Mutations in an antibody Fv directed at a TfoX N-terminal domain-containing protein

The target was a TfoX N-terminal domain-containing protein from Chloroflexota: MIQRTQYRRKAVAKEEASKANRKWRPAPDELVRTFEQALQQLPEATRRKMFGYPCAFAGGHMFTGIHQESMFLRLSDEDRAAFLELDGASRFEPSPGRVMHEYVVVPEAMLGSEEQLDLWFQKAFAYAKSLPPKPPKKRRSKRAR

The starting Fv, numbered sequentially along each chain, was: VH: QVQLQESGAEVMKPGASVKISCKATGYTSTDSETEWMKQRPGGGLEYIGEISISNGETYYNEKFKGKATFTADTSSNTAYMQLSSLTSEDSAVYYCARYEGFTRYWGQGTTLTVSS VL: DIELTQSPATLSVTPGDSVSLSCRASQSVEFFLHWYQQKSHEPPRLLIKYIDTLASGIPSRFSGSGSGTDFTLSINSVETEDFGMYFCGQALSPSITFGGGTKLEIK

Here is the predicted structure of the unmutated complex.
Amino acid sequence: MIQRTQYRRKAVAKEEASKANRKWRPAPDELVRTFEQALQQLPEATRRKMFGYPCAFAGGHMFTGIHQESMFLRLSDEDRAAFLELDGASRFEPSPGRVMHEYVVVPEAMLGSEEQLDLWFQKAFAYAKSLPPKPPKKRRSKRAR
Amino acid sequence: QVQLQESGAEVMKPGASVKISCKATGYTSTDSETEWMKQRPGGGLEYIGEISISNGETYYNEKFKGKATFTADTSSNTAYMQLSSLTSEDSAVYYCARYEGFTRYWGQGTTLTVSS
Amino acid sequence: DIELTQSPATLSVTPGDSVSLSCRASQSVEFFLHWYQQKSHEPPRLLIKYIDTLASGIPSRFSGSGSGTDFTLSINSVETEDFGMYFCGQALSPSITFGGGTKLEIK
């Protein structure tokens, strides 16, 4: 009885400390490898790192990246509606209450499907390419592969 | 111990060229880019661009095309930035930066003074 | 380019005061807005990433807020070690841009 009570208090305290601290956590190595593999299909994408997490741009617009343990995609309204019908799909909410309207999180099941991931990466890339340049009239440099 | 070491301060005349080096030691990653930043006195940072030491691929901020040229020496793990046709507007501190894992390490900065 | 305008340019305070620093973007930077501290003769130090997430090792007296184009860095009860320059930076575009900075100085 005493041991279970101490265990529950310890577990609750650990969870609350983790929430209150909001510590920066490294992305899983497998998630990073999956992301990089999906980008091989898009040699025109510009790759960057943001605090050690990979992300990618097309036409000056970010369309995908990793935030902590999540892979996100930026999609058109139509593609986003279709994506959100998938099991486990969700909107990207990088911090509590901060929902990023145009972005979705890739569900765990899709991370195991190279074909589906490639399809949705291509849709996100196409959407970014369709947007007005940022900033206007800028000349492009050589793209990363 | 991860470190970026930049070349020393430079005093140059207008019209000259200068090459700033950024040597990395203690890095285990080979796929991170070396980023270059400019900071004029009392001003904010400007991103110049970046180079991958492993494959030589570059990206330049449009504002610095024709001004900055990046090269790298993989064997010495050193990135270089050349600034050409120097003017007084190029007087600034220049930083290199590079990730090791999730930490961005910075060089100590290279002060460039362009005076007639 | 996405321009970031910081205000005020200089903020003179006494240790223990609470302050707010403003950053306004010329267009939405979504959540890709970060705050940096820079001491004299040092490279910048990351304070806050993604609008409101404290970087590792940063004291809880620092906080960030805002959305879209209007962002605020708050320092609750300024300490003597907090004096220096503060920059916002955006990473929504592939060419990162920074604000002109706010100097926090002792009154």
């Amino acid at each position: 009885m005493i041991q279970r009570t101490q265990y529950r208090r310890k577990a609750v305290a650990k969870e609350e400390a983790s929430k209150a601290n909001r510590k920066w956590r490294p992305a899983p190595d497998e998630l990073v490898r999956t992301f990089e593999q999906a980008l091989q299909q898009l040699p025109e994408a510009t790759r960057r790192k943001m605090f050690g997490y990979p992300c990618a741009f097309a036409g000056g617009h970010m369309f995908t990246g990793i935030h902590q343990e999540s892979m996100f995609l930026r999609l058109s309204d139509e593609d986003r509606a279709a994506f959100l019908e998938l099991d486990g799909a969700s909107r990207f909410e990088p911090s509590p209450g901060r929902v990023m309207h145009e972005y979705v999180v890739v569900p765990e099941a899709m991370l195991g499907s190279e074909e589906q991931l490639d399809l949705w990466f291509q849709k996100a890339f196409a959407y970014a390419k369709s947007l007005p340049p940022k900033p206007p009239k800028k000349r492009r440099s050589k793209r990363a592969r | 111990q991860v470190q970026l070491q930049e070349s020393g301060a430079e005093v140059m005349k207008p019209g000259a060229s200068v090459k700033i080096s950024c040597k990395a030691t203690g890095y285990t990653s080979t796929d991170s880019e070396t980023e270059w930043m400019k900071q004029r006195p009392g001003g904010g940072l400007e991103y110049i661009g970046e180079i991958s030491i492993s494959n030589g691929e570059t990206y330049y901020n449009e504002k610095f095309k024709g001004k900055a040229t990046f090269t790298a020496d993989t064997s010495s793990n050193t990135a270089y930035m050349q600034l050409s046709s120097l003017t007084s507007e190029d007087s600034a501190v220049y930083y290199c930066a590079r990730y090791e894992g999730f930490t961005r390490y910075w060089g100590q900065g290279t002060t460039l003074t362009v005076s007639s | 380019d996405i321009e970031l305008t910081q205000s005020p340019a200089t903020l003179s305070v006494t240790p223990g005061d609470s302050v707010s620093l403003s950053c306004r973007a010329s267009q939405s930077v979504e959540f890709f807005l970060h705050w940096y501290q820079q001491k004299s003769h040092e490279p910048p130090r990351l304070l806050i990433k993604y609008i409101d997430t404290l970087a590792s090792g940063i004291p809880s007296r620092f906080s960030g807020s805002g959305s879209g184009t209007d962002f605020t860095l708050s320092i609750n009860s300024v300490e003597t070690e907090d004096f220096g320059m503060y920059f916002c930076g955006q990473a929504l575009s592939p060419s990162i841009t920074f604000g002109g900075g706010t100097k926090l100085e002792i009154k």

All structures and binding effects described here were computed, not measured.

In the first step, predicted affinity after VL Phe31Tyr was greatly reduced. The phenylalanine had rested against target Phe92, Pro94 and Met100, whereas the variant could not be placed reliably on the target. A hydroxyl group may be costly to bury in so nonpolar a patch. The starting design remained the reference, the best design so far.

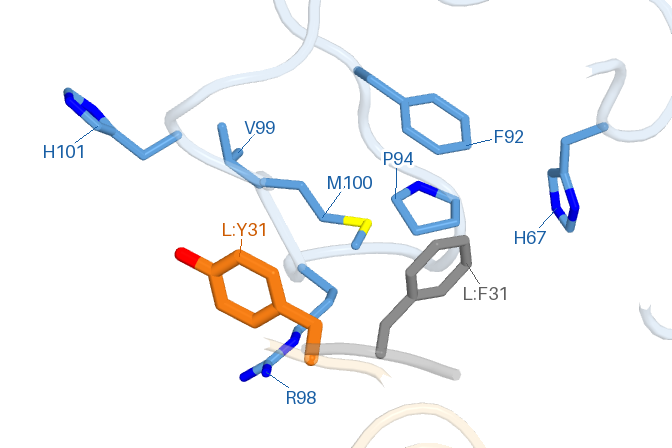
VL Phe31Tyr near target Phe92, Pro94 and Met100, with the old side chain in gray, the new one in orange and target residues in blue. Only one of the repeated predictions is pictured each time, with dashes for its possible hydrogen bonds; a bond that most other predictions lack is treated as absent in the text.

Computationally, the binder carrying VL Pro94Lys bound more favorably than the reference and replaced it. The lysine kept the backbone hydrogen bond to target Arg48 and the packing against Phe57 and Gly60, and added hydrogen bonds to the backbones of target Arg47 and Gly60. Unlike proline, lysine has a backbone amide hydrogen to donate. The extra bonding plausibly outweighed both the like charge near Arg48 and the contacts lost elsewhere, including a hydrogen bond from VL Glu30 to target Tyr103.

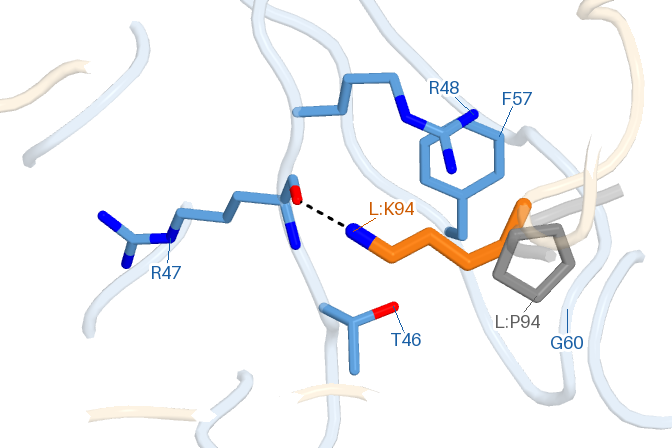
VL Pro94Lys with target Thr46, Arg47, Arg48, Phe57 and Gly60.

On the next prediction, VL Glu30Asp made binding stronger, and it was retained. The glutamate had lain against target Met100 and Tyr103. Aspartate, one methylene shorter, restored the hydrogen bond to Tyr103, which apparently mattered more than its approach to the like-charged target Glu102.

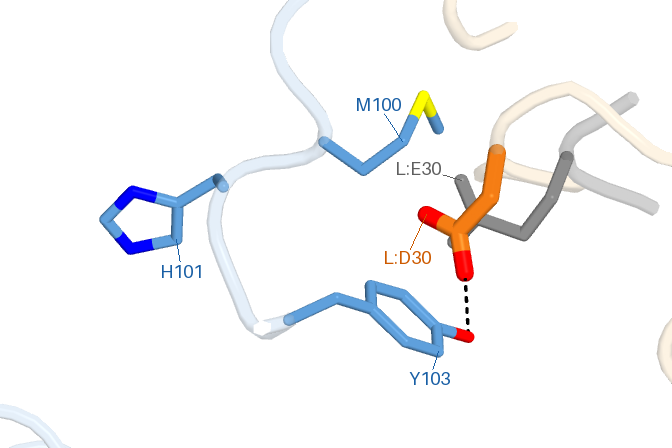
VL Glu30Asp beside target Met100, His101 and Tyr103.

VH Gly101Glu greatly weakened the modelled interaction and was discarded. The glycine had only grazed target Phe51 and Gly52, and no dependable binding mode emerged with glutamate. There may have been too little room for a charged side chain.

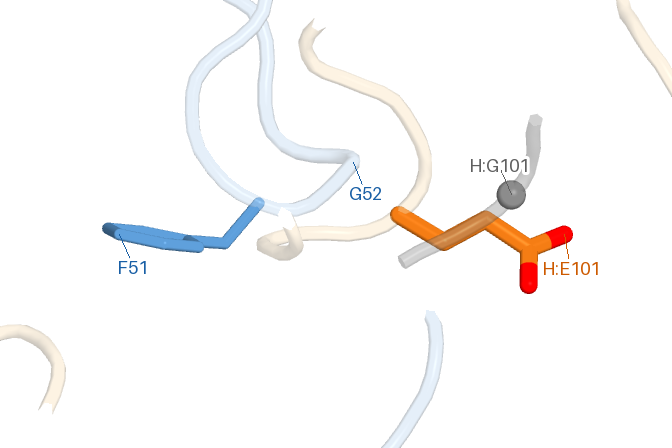
VH Gly101Glu, superimposed on the earlier design's pose, with target Phe51 and Gly52.

For VL Leu92Lys, expected affinity was far lower than that of the reference. The leucine had made slight contact with target Phe57, Met62 and Tyr103, and the variant gave no convincing complex. These largely nonpolar neighbors would presumably offer a positive charge little compensation, and leucine stayed.

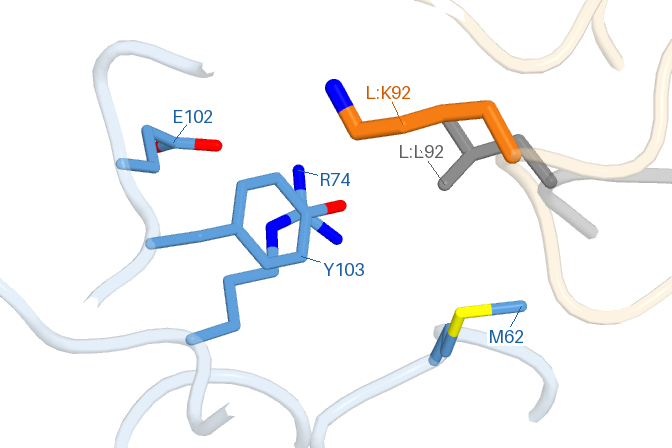
VL Leu92Lys, overlaid on the earlier design's pose, with target Met62, Arg74, Glu102 and Tyr103.

Predicted affinity after VH Tyr99Glu improved, giving a new reference. Glutamate preserved the tyrosine's packing against target Met50 and Phe51 and its hydrogen bond to the Phe51 backbone, and added another to the backbone of Gly52. A carboxylate can accept bonds from successive backbone amides, which may explain its fit to this loop. VH Glu33 and VL Tyr50 also gained hydrogen bonds to the adjoining target backbone.

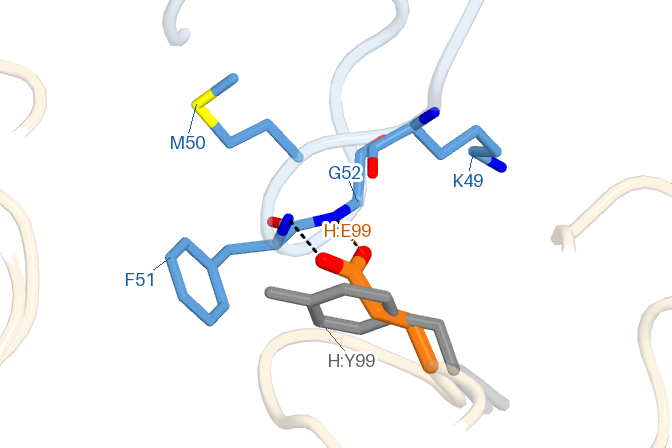
VH Tyr99Glu alongside target Lys49, Met50, Phe51 and Gly52.

The binder carrying both VH Ser52Trp and VH Phe102Leu was computed to bind more favorably than the reference, and both mutations were carried forward. The serine had made no lasting contact, whereas tryptophan lay against target Arg47 and Arg48, as aromatic rings often do with arginine. The leucine still touched target Trp24, Arg25 and Pro26 but gave up Gly52 and Tyr53. The two contributions could not be separated.

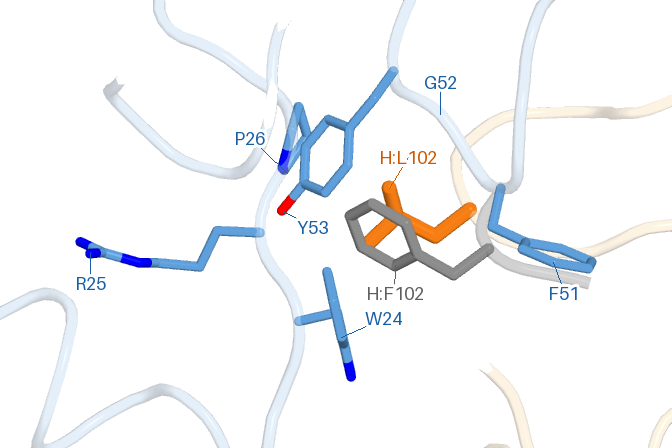
VH Phe102Leu with target Trp24, Arg25, Pro26, Gly52 and Tyr53.

According to the model, VH Glu50Trp would make binding much weaker, so it was not adopted. The tryptophan packed against target Thr46 and Arg48, but the glutamate's salt bridge to Arg48 disappeared, as did one between VH Glu57 and target Arg47. Packing seemed a poor substitute for charge pairing here.

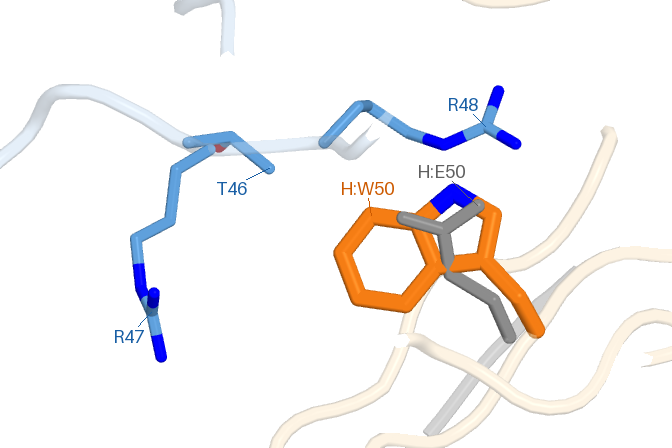
VH Glu50Trp near target Thr46, Arg47 and Arg48.

The effect of VL His34Lys was to weaken the predicted interaction severely, and the reference stood. The histidine had sat against target Phe51, while the variant found no well-defined placement. A flexible, charged chain was probably a worse partner for that aromatic residue than a flat ring.

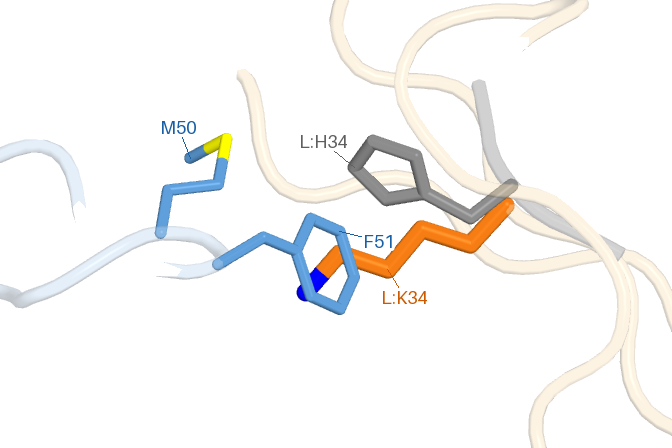
VL His34Lys, placed on the earlier design's pose, with target Met50 and Phe51.

With VL Phe31Ala and VL Asp52Trp together, expected affinity was far lower, and neither was kept. Alanine reached only target Met100, losing the phenylalanine's contacts with target His67, Phe92 and Pro94. Tryptophan touched target Pro94, Ser95 and Arg98 but forfeited the aspartate's salt bridge to Arg98. Either loss, or both, could have been responsible.

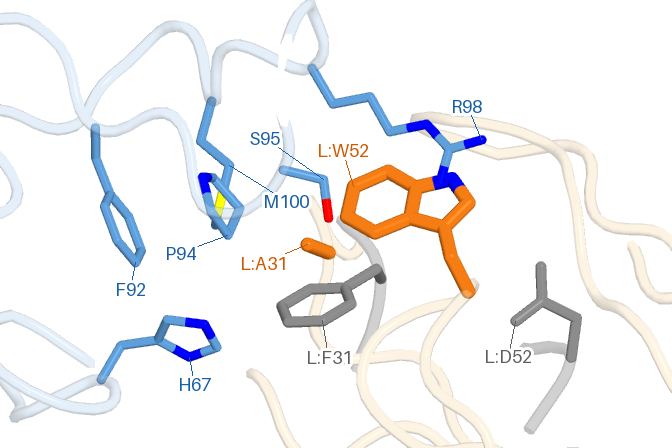
VL Phe31Ala and VL Asp52Trp with target His67, Phe92, Pro94, Ser95, Arg98 and Met100.

Predicted affinity after the pair VH Tyr59Gly and VL Phe31Ser was sharply reduced, and both were dropped. Glycine lost the tyrosine's contact with target Thr46, and serine retained only Met100 of the target's nonpolar patch. The binder also moved, and VH Glu50 lost its salt bridge to target Arg48. Shrinking VL Phe31 had again accompanied a large loss, though again alongside another mutation.

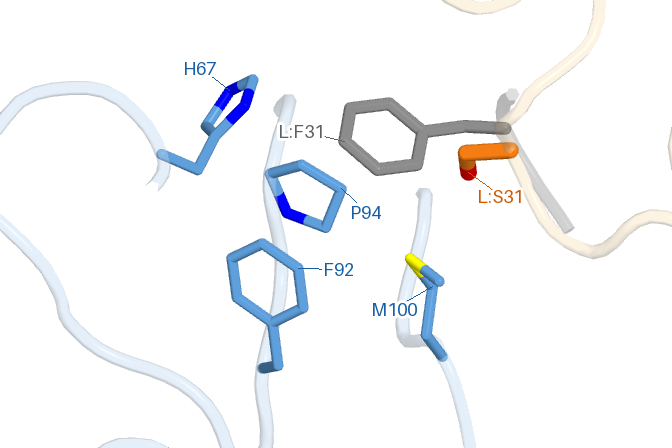
VL Phe31Ser beside target His67, Phe92, Pro94 and Met100.

Computationally, the binder carrying VH Leu102Trp bound far less favorably than the reference and was set aside. The leucine had met target Trp24, Arg25 and Pro26, whereas tryptophan touched target Pro54 in a displaced complex. Since both phenylalanine and leucine had been accommodated, the larger indole may have exceeded the available space.

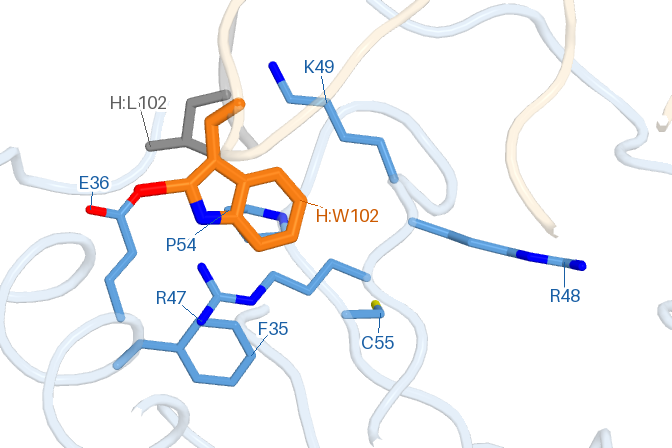
VH Leu102Trp, with the old binder superimposed on the new pose, and target Phe35, Lys49, Pro54 and Cys55.

On the following prediction, VH Glu35Ser made binding much weaker, and glutamate was retained. Its salt bridge to target Arg48 had no counterpart in the short, neutral serine, which stayed largely out of the target's reach. The binder shifted, and VH Asp31 and VH Glu99 both lost their hold on target Lys49, suggesting that the bridge had helped to position VH.

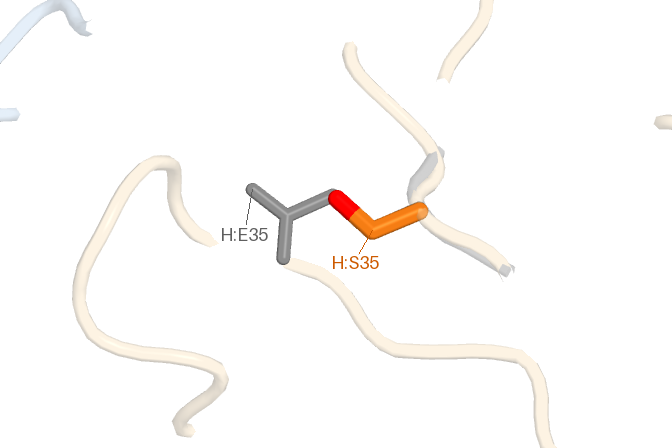
VH Glu35Ser, with the old binder overlaid on the new pose and no target residue near enough to be drawn.

Together, VH Trp52Tyr and VL Thr53Ile left the modelled interaction about the same, and the reference was unchanged. Tyrosine stayed against target Arg47 and hydrogen-bonded to its backbone but no longer packed against Arg48. Isoleucine touched target Trp24, as threonine had. The mutations may each have been neutral or may have offset one another.

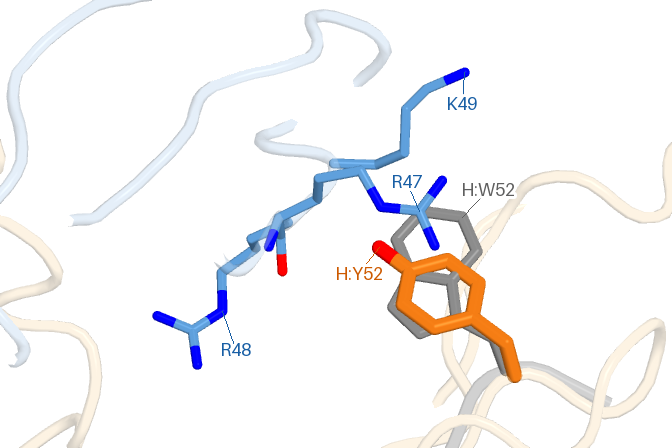
VH Trp52Tyr with target Arg47, Arg48 and Lys49.

The best design overall combined VL Pro94Lys, VL Glu30Asp, VH Tyr99Glu, VH Ser52Trp and VH Phe102Leu, and was predicted to bind far better than the starting Fv. Its sequence was: VH: QVQLQESGAEVMKPGASVKISCKATGYTSTDSETEWMKQRPGGGLEYIGEIWISNGETYYNEKFKGKATFTADTSSNTAYMQLSSLTSEDSAVYYCAREEGLTRYWGQGTTLTVSS VL: DIELTQSPATLSVTPGDSVSLSCRASQSVDFFLHWYQQKSHEPPRLLIKYIDTLASGIPSRFSGSGSGTDFTLSINSVETEDFGMYFCGQALSKSITFGGGTKLEIK

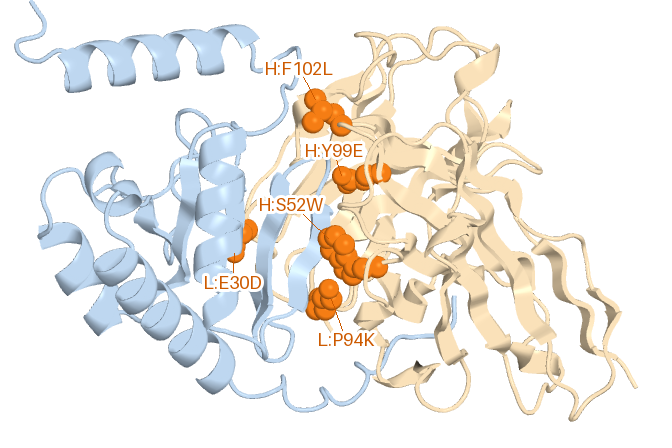
The whole final complex, with the target in pale blue, the binder in pale orange and the side chains that differ from the start as orange spheres.

Taken together, the predictions favored an acidic VH surface opposite the target's basic strand. VH Glu33, Glu35 and Glu50 paired with target Arg48, VH Glu57 with target Arg47, and VH Asp31 with target Lys49. They also favored added hydrogen bonding, from glutamate at VH 99 and lysine at VL 94 to the target backbone, and from aspartate at VL 30 to target Tyr103. An aromatic ring at VH 52 and a medium-sized nonpolar side chain at VH 102 appeared suitable, although their benefit was seen only jointly.

On VL, the predictions favored keeping Phe31 against the patch formed by target Phe92, Pro94 and Met100, His34 against target Phe51, and Leu92 near target Met62. They disfavored even an added hydroxyl at VL 31, lysine at VL 34 or VL 92, glutamate in place of VH Gly101, tryptophan at VH 102, and the loss of the carboxylate at either VH 35 or VH 50.